Researcher: The target is 5-carboxymethyl-2-hydroxymuconate isomerase from Alphaproteobacteria: MPHLSIQYSPQLDQSHDIKALCEQLGEVMVETGVFPRAGVRVRAFPAHHEFVADGHPDNAFVAMQAFVGAGRSLEDKQGAGSAIYAVAEAFFSDRLAGGHFLLSFEIFENDPALSWKRNTILPRLKVEAEPR

The starting nanobody, numbered sequentially like the target, is: QVQLQESGGGLVQAGGSLRLSCATSTHLIFALTIAWFRQAPGKEREFVAVLILSEDKTDYANSVKNRFTISRDNAKNTVYLQMNSLKPEDTAVYYCAAWYYAPDVADPSSYKNWGQGTQVTVSS

This is the structural model for those sequences.
């Protein structure tokens, strides 16, 4: 089941709607068709303390990591990764036009022998999709 | 999955013009690479034009350069192919194709989402 973790400079809360970012990233993860909706999770954490590059006070960052299950092709992971990154690029296009911003994203694949999960959302969604 | 629907095909005389539309089901169109391909009877599907929306970059097959223009309307989630100075050799079924990552924009295998196609027929 895929999940996206975001760490970011707290100053961005004053200029950008990070909740909306999480919602748009979750939407694109599902829309690619690479990830099932019921397992998608996106969350963002403001950095309590940070240092970015030369330490300039205007510097800000957004770092994103996707953790995905095994079994997907490289092509599918690249397509999903490009879609996720494109949404983030568009969301921060104003900051990317300047000289004080770092955006990064990586995908990590889980070892299935080292993954545990239990999902109660999936059975609920199946019931809600059935005709009444 | 993103759904694609082509429209605007038809019969036109040589030297005429048509505009094809590729309507997408997503408001996140800016994340896509969208290409037009065409297939004439008995031939392989060939690349026509591409728009990489995140980079606002276009490219064209040599056979259509300066005659065809790919463009977009983000408000309508639609990509267009304006085809001018049409020739009988342009007769084909035209397909739009899309994916988020196309390392070879001219290779049909780079695209996971395809429309049903629209026929363009150019008479002599």
């Amino acid at each position: 089941m895929p999940h996206l973790s975001i760490q970011y400079s707290p100053q961005l809360d004053q200029s950008h709607d990070i909740k909306a970012l999480c919602e748009q990233l979750g939407e694109v993860m599902v829309e690619t068709g690479v990830f099932p909706r019921a397992g998608v999770r996106v969350r963002a954490f403001p950095a309590h303390h940070e240092f970015v590059a030369d330490g300039h006070p205007d510097n800000a960052f957004v770092a994103m990591q996707a953790f995905v299950g095994a079994g997907r092709s490289l092509e599918d992971k690249q397509g999903a990764g490009s879609a996720i990154y494109a949404v983030a690029e568009a969301f921060f296009s104003d900051r990317l036009a300047g000289g004080h911003f770092l955006l990064s994203f990586e995908i990590f694949e889980n070892d299935p022998a080292l993954s545990w999960k239990r999902n109660t959302i999936l059975p609920r969604l199946k019931v809600e999709a059935e005709p009444r | 999955q993103v759904q694609l629907q082509e429209s605007g095909g038809g019969l036109v005389q040589a030297g005429g013009s048509l505009r094809l539309s590729c309507a997408t089901s997503t408001h996140l169109i800016f994340a896509l690479t969208i290409a037009w391909f065409r297939q004439a009877p008995g031939k392989e599907r060939e690349f026509v034009a591409v728009l990489i929306l995140s980079e606002d970059k276009t490219d064209y097959a040599n056979s259509v350069k300066n005659r065809f223009t790919i463009s977009r309307d983000n408000a309508k989630n639609t990509v267009y192919l304006q085809m001018n100075s049409l020739k009988p050799e342009d007769t084909a079924v035209y397909y739009c194709a899309a994916w988020y990552y196309a390392p070879d924009v001219a290779d049909p295998s780079s695209y996971k989402n395809w429309g049903q196609g629209t026929q363009v027929t150019v008479s002599s």

Modeller: The structures and binding effects here are all computed, and however plausible, none is a measurement.

Researcher: Take leucine 28 to arginine with phenylalanine 30 to leucine, both in CDR1. Leu28 packs against the target's Glu27 and Val28, and Phe30 against its Val87 and Ala90.

Modeller: Predicted binding is essentially unchanged, so we keep the starting design. Arg28 forms salt bridges with the target's Glu27 and Glu31 and still touches Val28, while Leu30 has no lasting contact. A gain in charge pairing may offset lost hydrophobic packing.

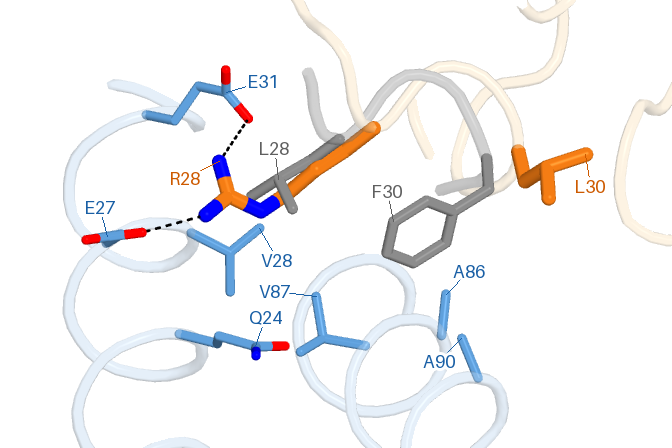
Leucine 28 to arginine and phenylalanine 30 to leucine near the target's Glu27, Glu31, Val87 and Ala90, with old side chains gray, new ones orange and target residues blue. In every panel, a dashed line is a polar contact in that particular model; the text counts only contacts that most of the models share.

Researcher: What about histidine 27 to lysine with serine 54 to arginine? His27 in CDR1 hydrogen-bonds to the target's Glu27, and Ser54 in CDR2 makes no consistent contact.

Modeller: This variant ranks better and becomes the working design. Lys27 only grazes the target's Glu31, but Arg54 forms a salt bridge with Glu89, packs against Ala86 and hydrogen-bonds to Ser82. The binder's Tyr100 also gains a backbone hydrogen bond to Ser82. Arginine's reach and charge are a plausible explanation, though the mutations come together and neither can claim the credit.

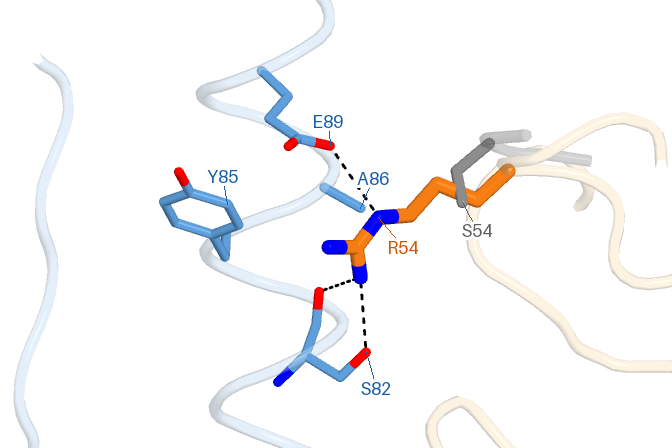
Serine 54 to arginine, with the target's Ser82, Tyr85, Ala86 and Glu89.

Researcher: Back in CDR1, Thr26 hydrogen-bonds to the target's Glu31. What does threonine 26 to isoleucine do?

Modeller: It is expected to hurt. Ile26 rests against Glu31 but has no hydroxyl to offer the carboxylate. That loss probably outweighs a new backbone hydrogen bond between the binder's Lys27 and the same glutamate.

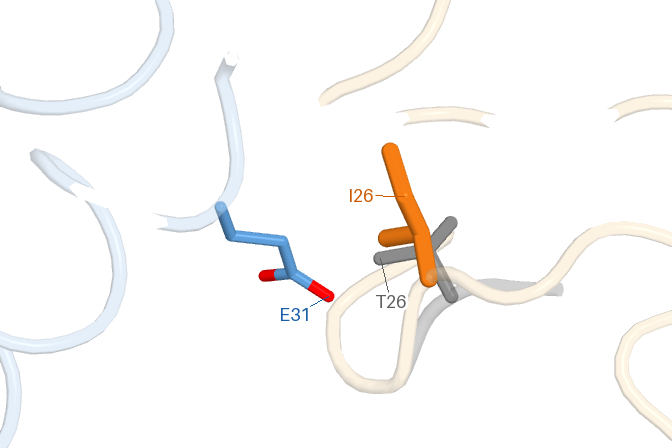
Threonine 26 to isoleucine, with the target's Glu31.

Researcher: And leucine 28 to asparagine? Leu28 now lies against the target's Val28 and Glu31.

Modeller: Predicted binding is improved, and Asn28 joins the working design. Its amide hydrogen-bonds to Glu31, and the binder's Val2 regains an earlier contact with that residue, although Arg54 and Tyr100 lose their hydrogen bonds to the target's Ser82. A donor likely suits this acidic spot better than a hydrocarbon does.

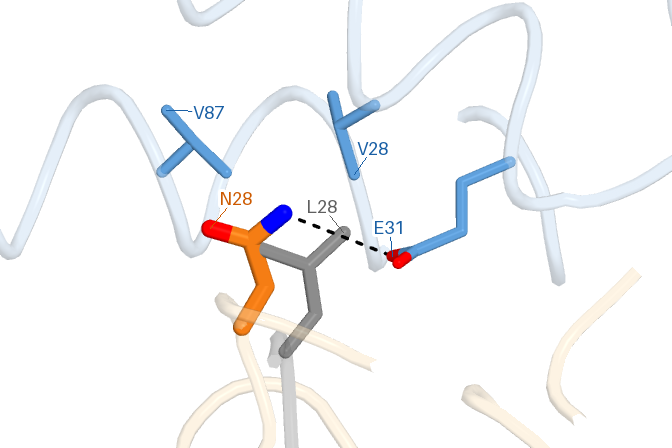
Leucine 28 to asparagine, with the target's Val28, Glu31 and Val87.

Researcher: In CDR3, Tyr100 packs against the target's Thr32, Gly79 and Ala83. How does tyrosine 100 to glycine fare?

Modeller: It ranks far worse, with no reliable placement of the nanobody on the target. Small residues such as Gly79 and Ala83 leave room for a ring to lie close to the helix. Glycine presumably leaves that space empty and may loosen the loop too.

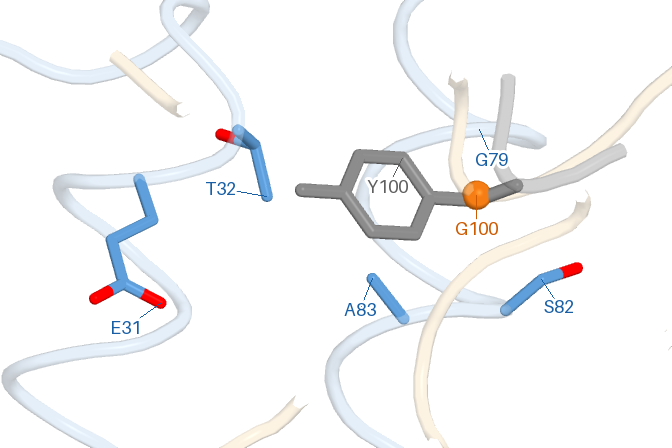
Tyrosine 100 to glycine, with the target's Thr32, Gly79 and Ala83.

Researcher: Its neighbour Tyr101 leans on the target's Gln78. What happens with tyrosine 101 to glutamate?

Modeller: That is predicted to diminish binding sharply, and the bound arrangement becomes uncertain. The mutation removes an aromatic surface and adds negative charge near a helix carrying the target's Glu75 and Asp76. Either could be responsible.

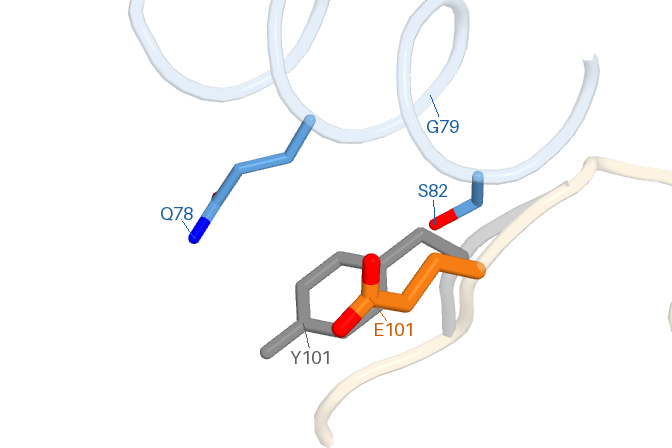
Tyrosine 101 to glutamate, laid onto the earlier design's pose, with the target's Gln78, Gly79 and Ser82.

Researcher: Consider threonine 26 to lysine with alanine 31 to isoleucine, both in CDR1. Thr26 hydrogen-bonds to the target's Glu31, while the binder's Ala31 just brushes the target's Ala83 and Ala86.

Modeller: Predicted binding is greatly reduced, and no dependable complex emerges. Lysine removes the hydroxyl, and isoleucine may crowd the target helix, but this variant cannot separate those effects.

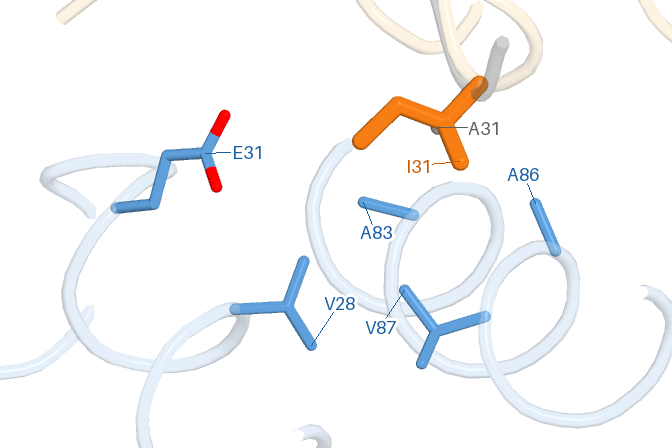
Alanine 31 to isoleucine, with the target's Ala83, Ala86 and Val87.

Researcher: Lys112 in CDR3 forms a salt bridge with the target's Asp76. What about lysine 112 to asparagine?

Modeller: The variant ranks worse. Asn112 hardly reaches the target's Glu75 and Asp76, probably because it is shorter and uncharged. The binder's Lys27 picks up a salt bridge with the target's Glu27, apparently without making up the difference.

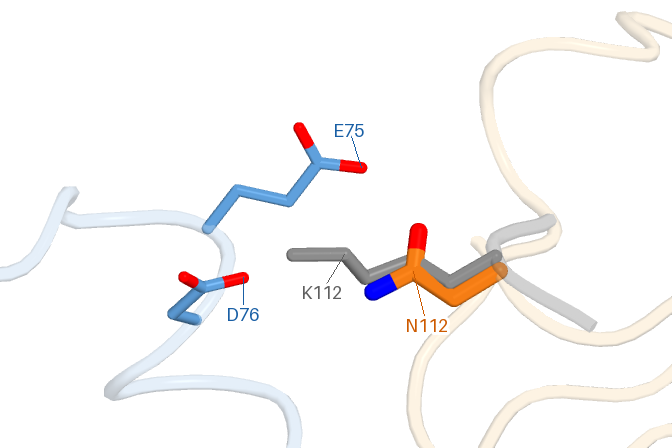
Lysine 112 to asparagine, with the target's Glu75 and Asp76.

Researcher: How about phenylalanine 30 to proline? The ring currently covers the target's Ala86, Val87 and Ala90.

Modeller: It is expected to hurt badly, and the nanobody's position can no longer be trusted. Proline offers much less surface to that hydrophobic patch, and its constrained backbone may also reshape CDR1.

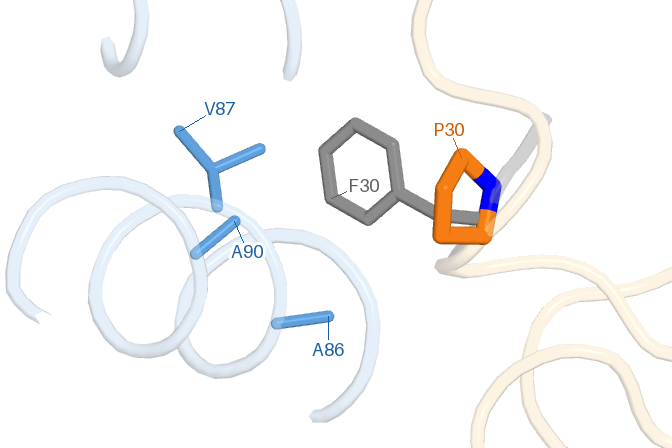
Phenylalanine 30 to proline, with the target's Ala86, Val87 and Ala90.

Researcher: What does threonine 26 to lysine do alone, in place of the hydroxyl that bonds to the target's Glu31?

Modeller: Predicted binding is greatly reduced. Despite the opposite charges, Lys26 only packs against Glu31, without a salt bridge, and the binder's Val2 loses its contact there. Lysine seems too long for the geometry. It could account for the earlier pair's result, which leaves isoleucine's effect at binder position 31 unknown.

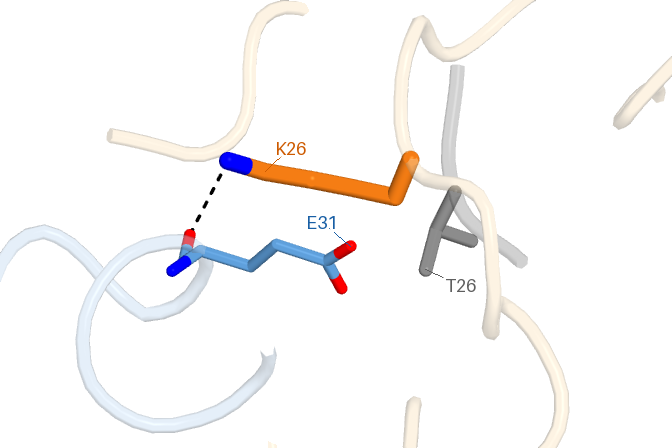
Threonine 26 to lysine, with the target's Glu31.

Researcher: Arg54 packs against the target's Ala86 and pairs with its Glu89. And if we take arginine 54 to leucine?

Modeller: That is predicted to diminish binding. Leu54 makes only glancing contact with Glu89, though the binder's Trp99 gains packing against the target's Thr32. This single mutation supports the inference that arginine's length and charge contribute.

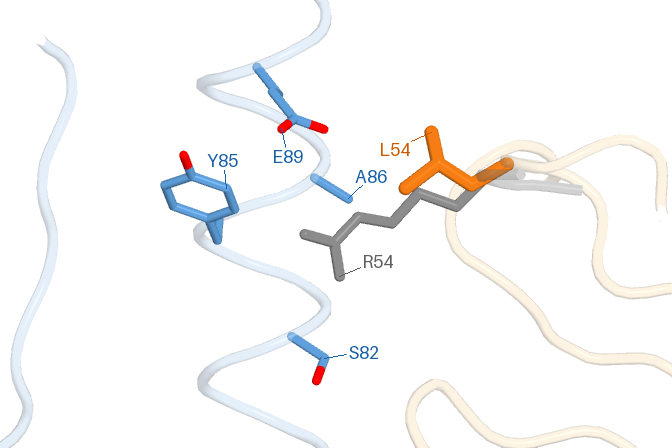
Arginine 54 to leucine, with the target's Ala86 and Glu89.

Researcher: Now take lysine 27 to tyrosine with arginine 54 to tryptophan. Lys27 skims the target's Glu27 and Glu31, and Arg54 has its Ala86 and Glu89 contacts.

Modeller: Together they rank much worse. Tyr27 packs against Glu27 and bonds to Glu31 through its backbone, and the binder's Trp99 again meets the target's Thr32, but Trp54 finds no stable partner. Removing positive charges from an acidic interface is a likely cost, though each mutation's share is unclear.

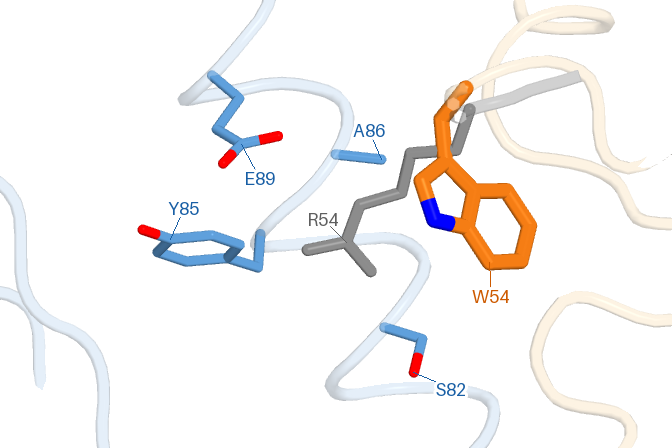
Arginine 54 to tryptophan, with the target's Ala86 and Glu89.

Researcher: Ser110 in CDR3 is in faint contact with the target's Glu75. What does serine 110 to proline do?

Modeller: Predicted binding is about the same, so the working design keeps serine. Pro110 makes no persistent contact, which suggests that this position is peripheral and that the loop tolerates proline here.

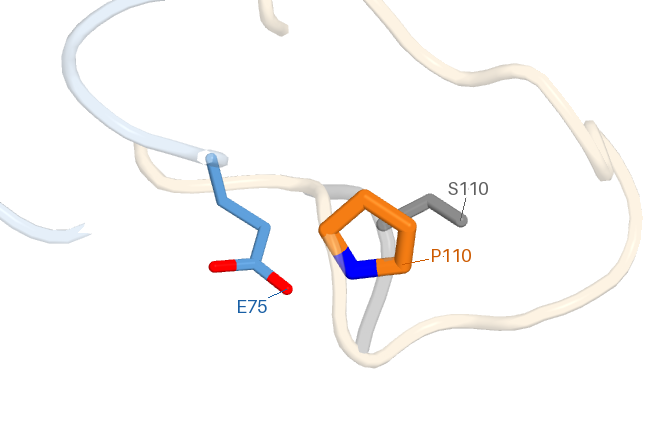
Serine 110 to proline, with the target's Glu75.

Researcher: What about threonine 26 to histidine, replacing the hydroxyl bonded to the target's Glu31 with an imidazole?

Modeller: It is expected to hurt considerably. Histidine can donate a hydrogen bond, yet here it merely lies against Glu31, and the binder's Val2 loses contact again. Lys27 gains a salt bridge with the target's Glu27 and a backbone bond to Glu31, but the ring is probably too bulky for this spot.

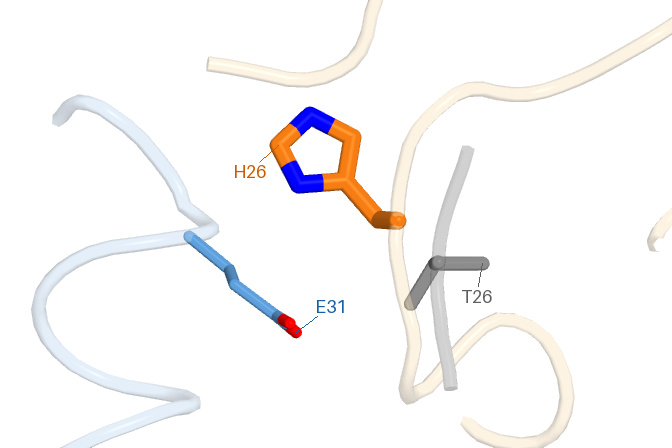
Threonine 26 to histidine, with the target's Glu31.

Researcher: Suppose we combine phenylalanine 30 to arginine with alanine 31 to glutamine. Phe30 sits on the target's Ala86, Val87 and Ala90, and the binder's Ala31 lightly touches the target's Ala83 and Ala86.

Modeller: The variant ranks far worse and has no convincing binding mode. Both mutations bring long polar side chains to a nonpolar surface, a plausible mismatch, though neither can be blamed individually.

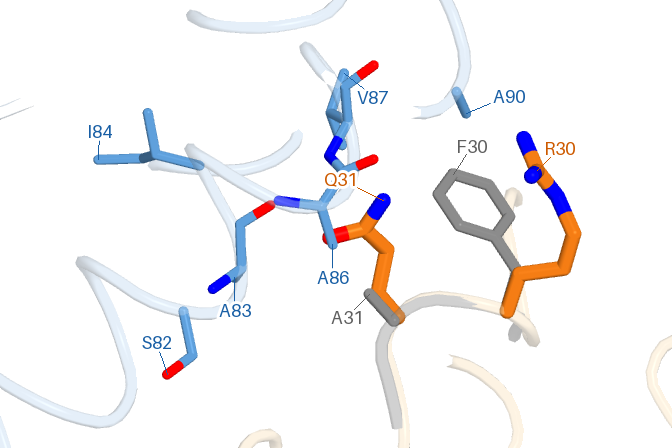
Phenylalanine 30 to arginine and alanine 31 to glutamine, laid onto the earlier design's pose, with the target's Ala83, Ala86, Val87 and Ala90.

Researcher: And phenylalanine 30 to valine, a smaller hydrophobic residue facing that same patch of Ala86, Val87 and Ala90?

Modeller: Predicted binding is reduced. Val30 reaches only Ala90. The binder's Asn28 gains packing against the target's Val28 and Val87, and Lys27 a backbone bond to its Glu31, but Trp99 loses contact with the target's Val34. Covering the patch seems to take size as well as hydrophobicity.

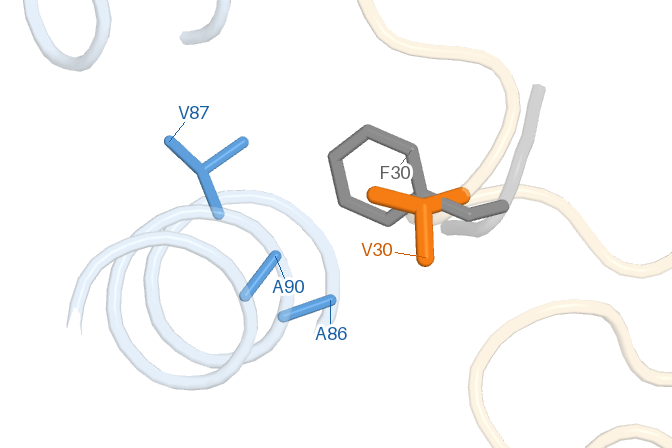
Phenylalanine 30 to valine, with the target's Ala86, Val87 and Ala90.

Researcher: How does threonine 26 to serine fare, given Thr26's hydrogen bond to the target's Glu31?

Modeller: It is predicted to boost binding and enters the working design. Ser26 keeps that bond. The binder's Lys27 now packs against the target's Glu27 and makes a backbone bond to Glu31, while Asn28 adds a hydrogen bond to Glu27. Dropping the methyl while keeping the hydroxyl may let CDR1 settle more snugly.

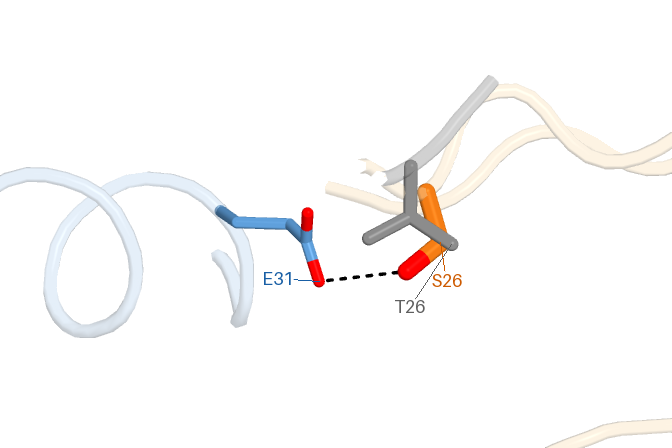
Threonine 26 to serine, with the target's Glu31.

Researcher: Which design is best overall?

Modeller: The one carrying Ser26, Lys27, Asn28 and Arg54. It ranks far better than the start, and its interface is predicted with confidence: QVQLQESGGGLVQAGGSLRLSCATSSKNIFALTIAWFRQAPGKEREFVAVLILREDKTDYANSVKNRFTISRDNAKNTVYLQMNSLKPEDTAVYYCAAWYYAPDVADPSSYKNWGQGTQVTVSS

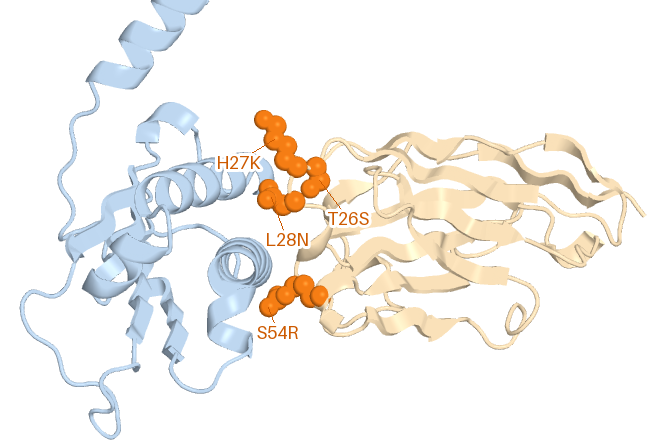
The whole final complex, with the target pale blue, the binder pale orange and the side chains that differ from the start as orange spheres.

Researcher: So what does this target want from a binder?

Modeller: The predictions favor compact hydrogen-bond donors facing the target's Glu27 and Glu31: a small hydroxyl at binder position 26, preferably serine, and asparagine at 28. Lys27 lies alongside, though its own contribution is never isolated. They also favor long, positively charged side chains at 54 and 112, pairing with the target's Glu89 and Asp76.

Aromatic rings supply most of the modelled packing. The binder's Phe30 covers the target's Ala86, Val87 and Ala90, Tyr100 lies over Thr32, Gly79 and Ala83, and Tyr101 meets Gln78. Trp99 sits on the target's Val34 and Gly79, but no variant tests it.

The predictions argue against bulk or loss of the hydroxyl at binder position 26, smaller residues at 30 or 100, glutamate at 101, and giving up either salt bridge. Even on this acidic surface, a positive charge appears useful only where it can reach its partner comfortably.